The target is Thioesterase domain-containing protein.

Target sequence: MTENNTQHAPVRAAAPTTLTAEEIKAQLTESGIPEHLHPYFPRGLGELIPAMGIKFQELTAERTVATMPVAGNTQPIGLLHGGANVVLAETLGSLSAGVHGGEDLVAVGVDINATHVRPAVSGVVTATCTAVKLGRTLCIHSIDIVDERGRTTCTARITNMLIPRPTA

Starting minibinder sequence: GSFSQEWEGDDGARVTAEYDDGTFSLSGINSEYSVSVTLYNFTEDQARSRARDFAEDVGENPRLIRE

This is the structural model for those sequences.
């Protein structure tokens, strides 16, 4: 008889990630995703965005604003993990590029760079993502992350390519 | 199929596109940014169309200067 746990680590070990339509709607609403963009997330936000507490205030191809708490995202000394800033930047840039791609194109990450210029020790950081280039084949976004006093903690830039959406 | 192209924009931007049997590499640089990426599972026709579009994204009035 076959077993239920196993084989290919990438496919096997993961618990089912299927959310009900009601759970997806609740997740998207709680995270601040504008209702007209909910169809872009037929399976929700994945695991990382909710786990890091990222909440959206704006989400467009040209401009995206989101917050992330320090609590839950700290590195071993208790400061906001520098990598968490990078995930925040990646998230905003990738979603903004996805909005630009619309129904016909998907955004795939090419590279991201980030410069950490000030630690965040508590509270919430706010990331502002603005488009540098919204093209037919590529998107480039700049992300600035600030602490609650408005001081810059991280600056980043991300490049996404737009490719044809795979046919079903 | 295969091809190798260079494009130049009026603004001095430079683009290279290289295609070999499904593998498609793009590189572009202008005064604001540089991009290098390799993509897979493209047909030659798709790659040629994407190379032109990429050049249009990166440069001003790009022209094919070498192939």
């Amino acid at each position: 008889m076959t077993e239920n746990n196993t084989q290919h680590a990438p496919v096997r070990a993961a618990a089912p990630t299927t959310l009900t339509a009601e759970e997806i709607k609740a997740q998207l609403t709680e995270s601040g995703i504008p209702e007209h963009l909910h169809p872009y997330f037929p399976r929700g936000l994945g695991e990382l965005i909710p786990a890091m507490g990222i909440k959206f205030q704006e989400l467009t191809a040209e401009r995206t604003v989101a917050t992330m708490p320090v609590a839950g995202n700290t590195q071993p000394i208790g400061l906001l993990h520098g990598g968490a800033n990078v995930v925040l930047a990646e998230t905003l840039g990738s979603l903004s590029a996805g909005v630009h791609g619309g129904e016909d194109l998907v955004a795939v990450g090419v590279d991201i760079n980030a410069t950490h210029v000030r630690p965040a020790v508590s509270g919430v950081v706010t990331a502002t993502c603005t488009a540098v280039k919204l093209g037919r084949t590529l998107c480039i976004h700049s992300i600035d992350i600030v602490d609650e006093r408005g001081r810059t903690t991280c600056t980043a830039r991300i490049t996404n390519m737009l490719i044809p959406r795979p046919t079903a | 199929g295969s091809f190798s192209q260079e494009w130049e924009g009026d603004d001095g931007a430079r683009v290279t596109a290289e295609y070999d049997d499904g593998t498609f590499s793009l590189s572009g640089i202008n005064s604001e940014y540089s991009v290098s990426v390799t993509l897979y599972n493209f047909t030659e026709d798709q790659a040629r169309s994407r190379a032109r579009d990429f050049a249009e994204d990166v440069g001003e009035n790009p022209r094919l200067i070498r192939e």

All structures and binding effects described here are predicted by computation, and none has been measured.

## Trial 1: Glu32 and Phe54

The binder's loop residue Glu32 makes a backbone hydrogen bond to target Arg157, and its helix residue Phe54 rests against target Thr137, Leu138 and Met161. What does mutating glutamate 32 to tryptophan and phenylalanine 54 to leucine do to binding?

Prediction: It weakens binding greatly, leaving no reliable bound structure. Either mutation could be responsible, and the starting design stays.

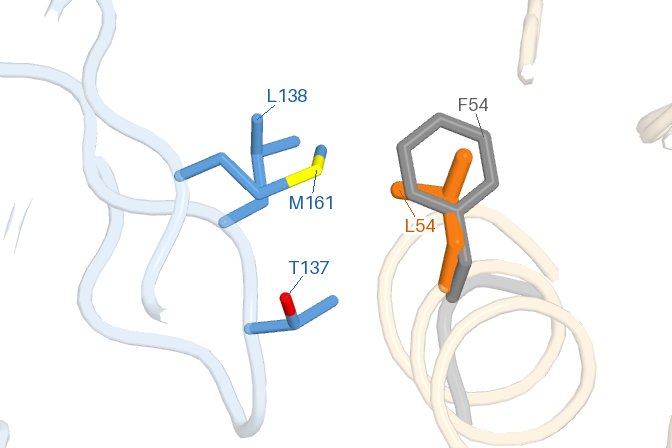
Phenylalanine 54 to leucine, with the old side chain gray, the new one orange, and target Thr137, Leu138 and Met161 blue. Here and below, any dashes link polar atoms that lie close in one sampled model; the text counts only contacts that most of the models share.

## Trial 2: Tyr33 and Phe54

The binder's loop residue Tyr33 lies against target Lys133 and Ile140. Is tyrosine 33 to phenylalanine, with phenylalanine 54 to tyrosine, an upgrade?

Prediction: No, it's a downgrade. Phe33 trades target Lys133 for Leu138, while Tyr54 loses Leu138. Removing one hydroxyl or adding the other may unsettle the packing.

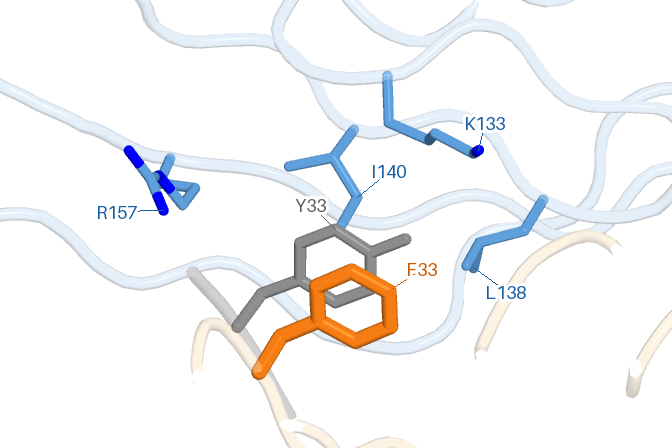
Tyrosine 33 to phenylalanine, beside target Lys133, Leu138 and Ile140.

## Trial 3: Arg50

On the binder's helix, Arg50 touches target Thr137 and hydrogen-bonds to the backbone of Leu162. How does arginine 50 to isoleucine compare with the best design so far?

Prediction: It binds about equally well and is not kept. Ile50 only grazes target Thr137 and Pro164, and binder Phe54 loses Thr137. A new contact between binder Phe42 and target Ile163 may compensate.

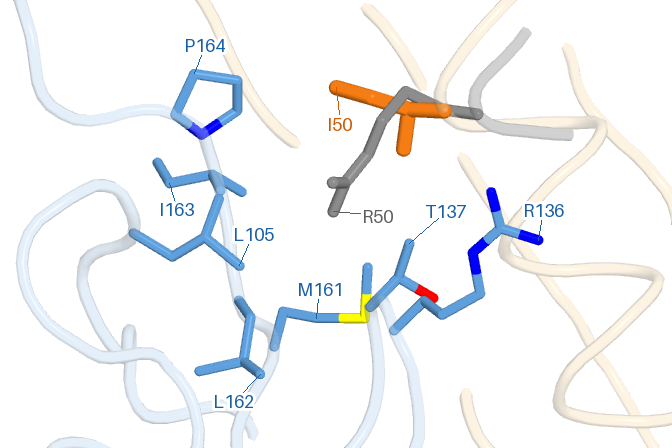
Arginine 50 to isoleucine, near target Thr137, Leu162 and Pro164.

## Trial 4: Arg50

Does replacing that same hydrogen-bonding side chain with a ring, arginine 50 to phenylalanine, make a weaker binder?

Prediction: Not weaker; stronger, in fact. Phe50 settles against target Thr137, Met161 and Ile163, probably covering this largely nonpolar patch better than arginine or the shorter isoleucine. It is carried forward.

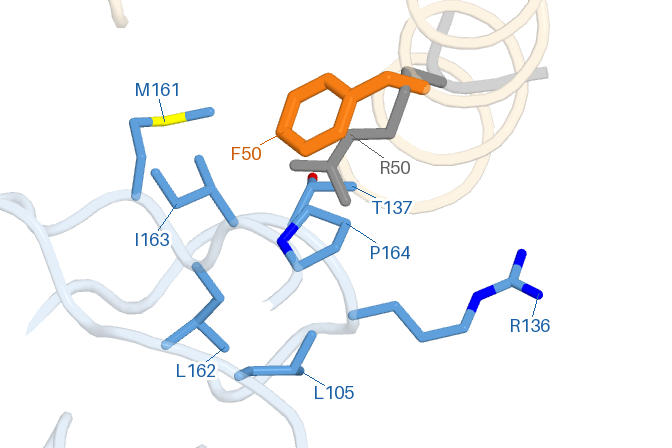
Arginine 50 to phenylalanine, near target Thr137, Met161 and Ile163.

## Trial 5: Glu56

The binder's helix residue Glu56 has no lasting target contact. What does glutamate 56 to valine do to binding?

Prediction: Nothing notable; binding holds steady, probably because valine also fails to engage the target. Glu56 stays.

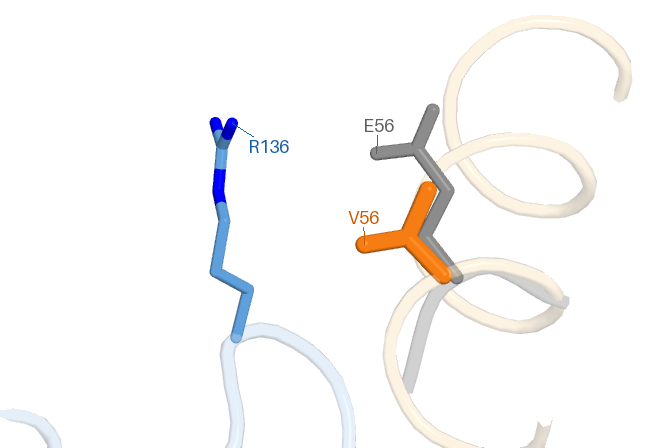
Glutamate 56 to valine, with target Arg136.

## Trial 6: Glu32, Phe54 and Asp57

The binder's helix residue Asp57 hydrogen-bonds with target Lys133, Arg136 and Thr137, while Glu32 and Phe54 have their starting contacts. Is combining glutamate 32 to phenylalanine, phenylalanine 54 to leucine and aspartate 57 to methionine an upgrade?

Prediction: No, it's a steep downgrade, with no dependable placement on the target. Methionine cannot reproduce aspartate's side-chain hydrogen bonds, but changing the other two positions was already damaging in trial 1.

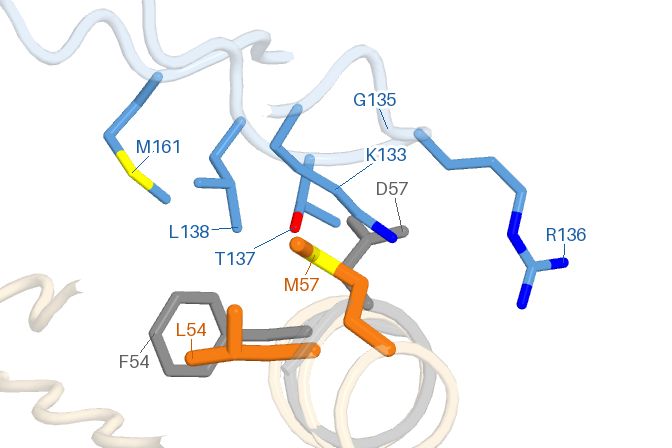
Aspartate 57 to methionine and phenylalanine 54 to leucine, overlaid on the earlier pose near target Lys133, Arg136, Thr137 and Met161.

## Trial 7: Tyr33 and Phe50

Binder Tyr33 now contacts target Lys133, Leu138 and Ile140, and binder Phe50 covers target Thr137, Met161 and Ile163. How does binding compare after tyrosine 33 to tryptophan and phenylalanine 50 to tyrosine?

Prediction: It is tighter, and both mutations are kept. Trp33 meets the same partners with a larger ring. Tyr50 retains the packing, extends it to target Leu162 and hydrogen-bonds to the backbones of Thr137 and Leu162. Either change may supply the gain, which comes despite binder Glu32 losing its hydrogen bond.

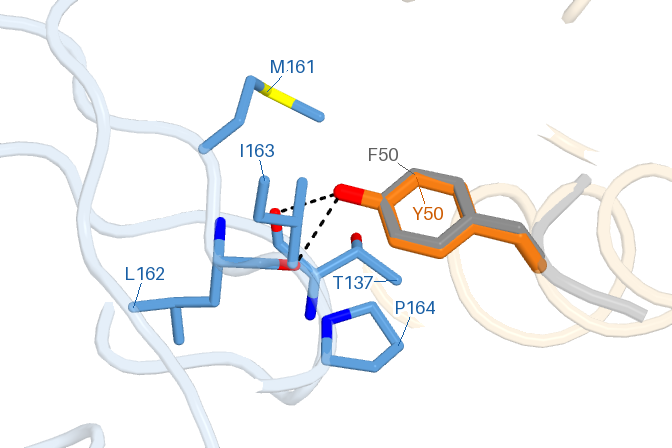
Phenylalanine 50 to tyrosine, beside target Thr137, Met161, Leu162 and Ile163.

## Trial 8: Val37, Tyr50 and Glu56

The binder's strand residue Val37 sits against target Val110 and Met161, its Tyr50 bonds to the target backbone, and its Glu56 brushes target Arg136. Do valine 37 to alanine, tyrosine 50 to arginine and glutamate 56 to arginine make a weaker binder?

Prediction: Yes, a weaker binder. Ala37 keeps its partners with less bulk, Arg50 loses the hydrogen bond to target Thr137 and the packing against Met161 and Leu162, and Arg56 brings a like charge near target Arg136. Each could contribute.

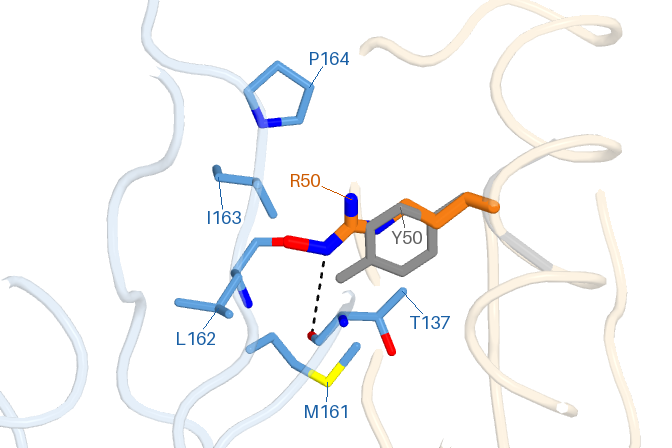
Tyrosine 50 to arginine, beside target Thr137, Met161, Leu162 and Ile163.

## Trial 9: Trp33 and Val37

Binder Trp33 covers target Lys133, Leu138 and Ile140, and binder Val37 meets target Val110 and Met161. What do tryptophan 33 to tyrosine and valine 37 to leucine do to binding?

Prediction: They weaken it, although both positions keep their partners and binder Glu32 regains its hydrogen bond. The smaller ring or bulkier leucine may fit less well.

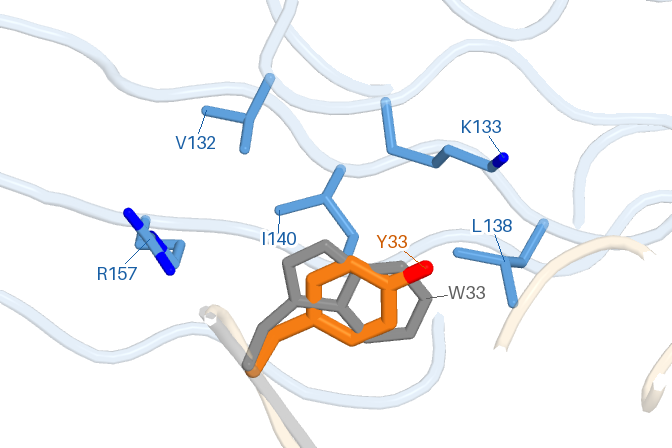
Tryptophan 33 to tyrosine, against target Lys133, Leu138 and Ile140.

## Trial 10: Glu32

In the best design so far, binder Glu32 only skims target Arg157. Is glutamate 32 to leucine an upgrade?

Prediction: No, it's a large downgrade. Leu32 also skims Arg157, and binder Phe42 picks up target Pro164, so the contacts don't explain the loss. Glutamate may offer longer-range charge attraction or support the loop's shape.

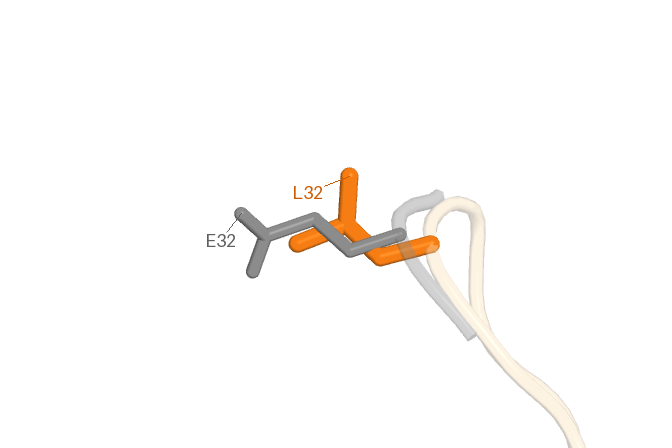
Glutamate 32 to leucine, with no target residue close enough to draw.

## Trial 11: Ser25 and Trp33

The binder's strand residue Ser25 makes no consistent target contact, while its Trp33 lies on target Lys133, Leu138 and Ile140. How does binding compare after serine 25 to aspartate and tryptophan 33 to tyrosine?

Prediction: It is weaker. Asp25 stays unengaged, Tyr33 keeps the same partners, and binder Glu32 recovers its hydrogen bond. Together with trial 9, this suggests the larger ring matters, though neither trial isolates it.

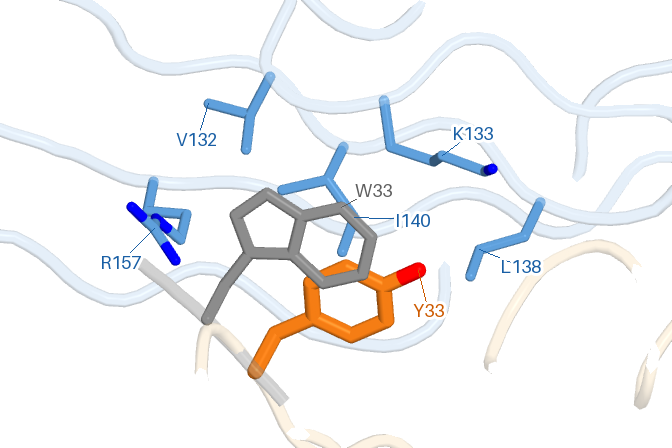
Tryptophan 33 to tyrosine, with target Lys133, Leu138, Ile140 and Arg157.

## Trial 12: Glu56

Binder Glu56 lightly touches target Arg136. Does glutamate 56 to tyrosine make a weaker binder?

Prediction: Not weaker, just about equivalent. Tyr56 finds no stable partner, while binder Asp53 gains packing against target Arg136. Position 56 seems peripheral, and glutamate stays.

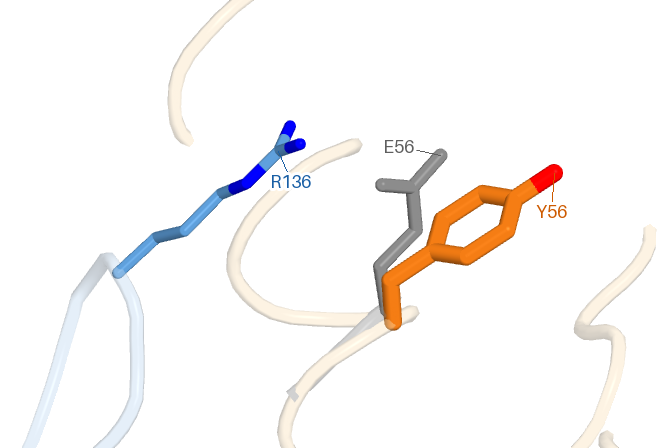
Glutamate 56 to tyrosine, with target Arg136.

## Trial 13: Asp57

Binder Asp57 nestles against target Lys133, Gly135 and Leu138, hydrogen-bonding with Lys133, the backbone of Arg136, and both the backbone and side chain of Thr137. What does aspartate 57 to proline do to binding?

Prediction: It weakens binding severely, and no convincing complex forms. Proline probably both dismantles this network and distorts the helix.

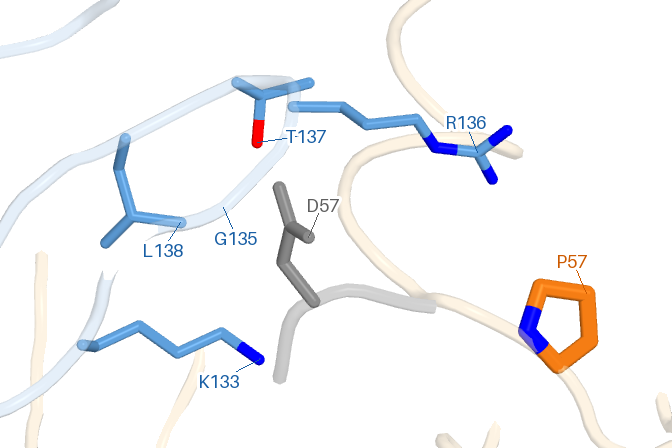
Aspartate 57 to proline, overlaid on the earlier pose near target Lys133, Gly135, Arg136 and Thr137.

## Trial 14: Ser36, Val37 and Asp53

The binder's strand residue Ser36 grazes target Val110, its Val37 contacts target Val110 and Met161, and its helix residue Asp53 forms a salt bridge with target Arg136. Is combining serine 36 to lysine, valine 37 to threonine and aspartate 53 to leucine an upgrade?

Prediction: Yes, it's an upgrade, and all three are carried forward. Lys36 and Thr37 preserve the earlier contacts, while Leu53 lies against target Arg136. Threonine's valine-like shape may suit the strand, and leucine may suit arginine's hydrocarbon stem, but no single mutation can be credited.

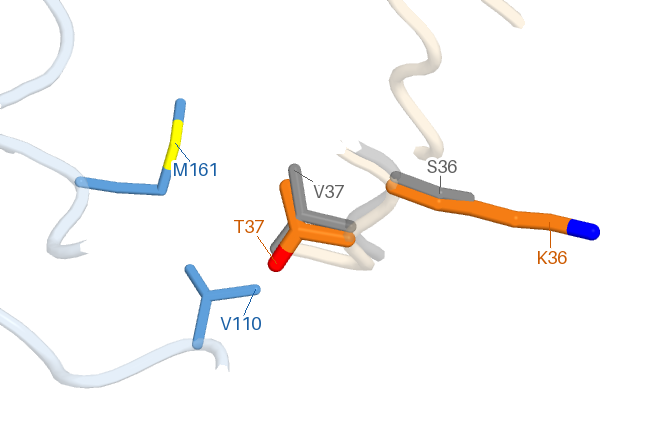
Valine 37 to threonine and serine 36 to lysine, near target Val110 and Met161.

## Trial 15: Trp7, Glu18 and Leu53

The binder's strand residues Trp7 and Glu18 lack persistent target contacts, and its Leu53 leans on target Arg136. How does binding compare after tryptophan 7 to phenylalanine, glutamate 18 to valine and leucine 53 to aspartate?

Prediction: It is about the same, and none is kept. Phe7 and Val18 remain unengaged. Asp53 restores its salt bridge to target Arg136 as binder Glu56 loses one, which may be an even exchange.

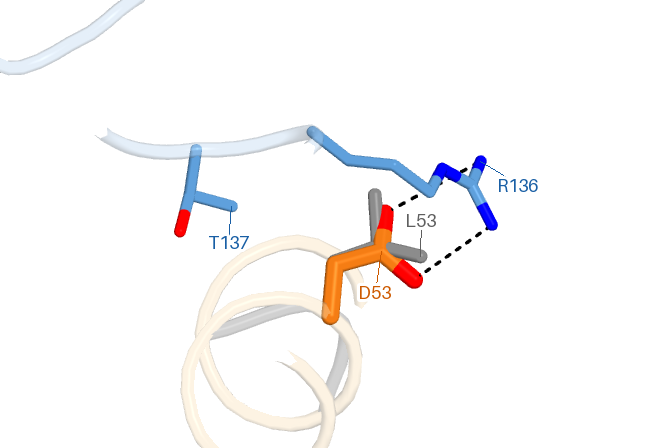
Leucine 53 to aspartate, beside target Arg136 and Thr137.

## Trial 16: Leu26, Thr37 and Leu53

The binder's strand residue Leu26 just reaches target Met161, its Thr37 meets target Val110 and Met161, and its Leu53 touches target Arg136. Do leucine 26 to tryptophan, threonine 37 to phenylalanine and leucine 53 to glutamate make a weaker binder?

Prediction: Yes, a far weaker one, without a trustworthy bound arrangement. Two large rings may crowd target Met161, though the individual effects are unknown.

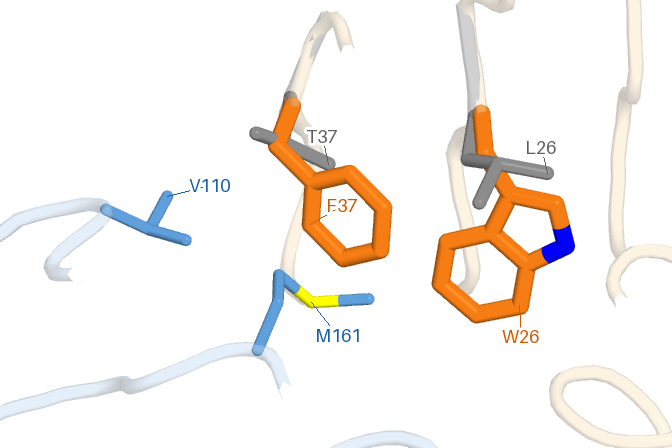
Threonine 37 to phenylalanine and leucine 26 to tryptophan, overlaid on the earlier pose near target Val110 and Met161.

## Which design is best overall?

The design from trial 14 is predicted to bind far better than the start. It carries Trp33, Lys36, Thr37, Tyr50 and Leu53.

Final sequence: GSFSQEWEGDDGARVTAEYDDGTFSLSGINSEWSVKTTLYNFTEDQARSYARLFAEDVGENPRLIRE

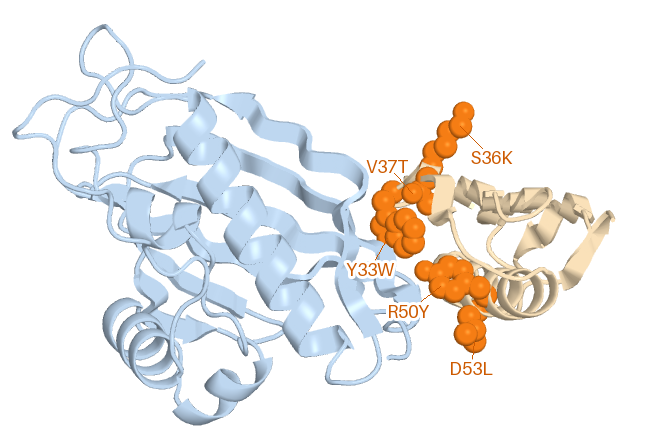
The final complex, with the target pale blue, the binder pale orange and the changed side chains as orange spheres.

## What does this target want from a binder?

The predictions favor aromatic side chains on the target's largely nonpolar strands. Binder Trp33 covers target Lys133, Leu138 and Ile140. Binder Tyr50 and Phe54 cover target Thr137 and Met161, with tyrosine also bonding to the target backbone. Alongside them, binder Val35 meets target Thr159, binder Leu39 meets target Ile163, and a compact, branched threonine or valine suits position 37.

They also favor keeping binder Asp57, with its hydrogen bonds to the target loop, and Glu32, despite its sparse contacts. Near target Arg136 there is more freedom: position 53 appears to accept leucine or aspartate, and position 56 glutamate, valine or tyrosine.

The clearest predicted choices to avoid are leucine at 32 and proline at 57. Combined mutations also argue, less directly, against replacing Phe54, shrinking Trp33, placing large rings at 26 and 37, or putting a positive charge beside target Arg136.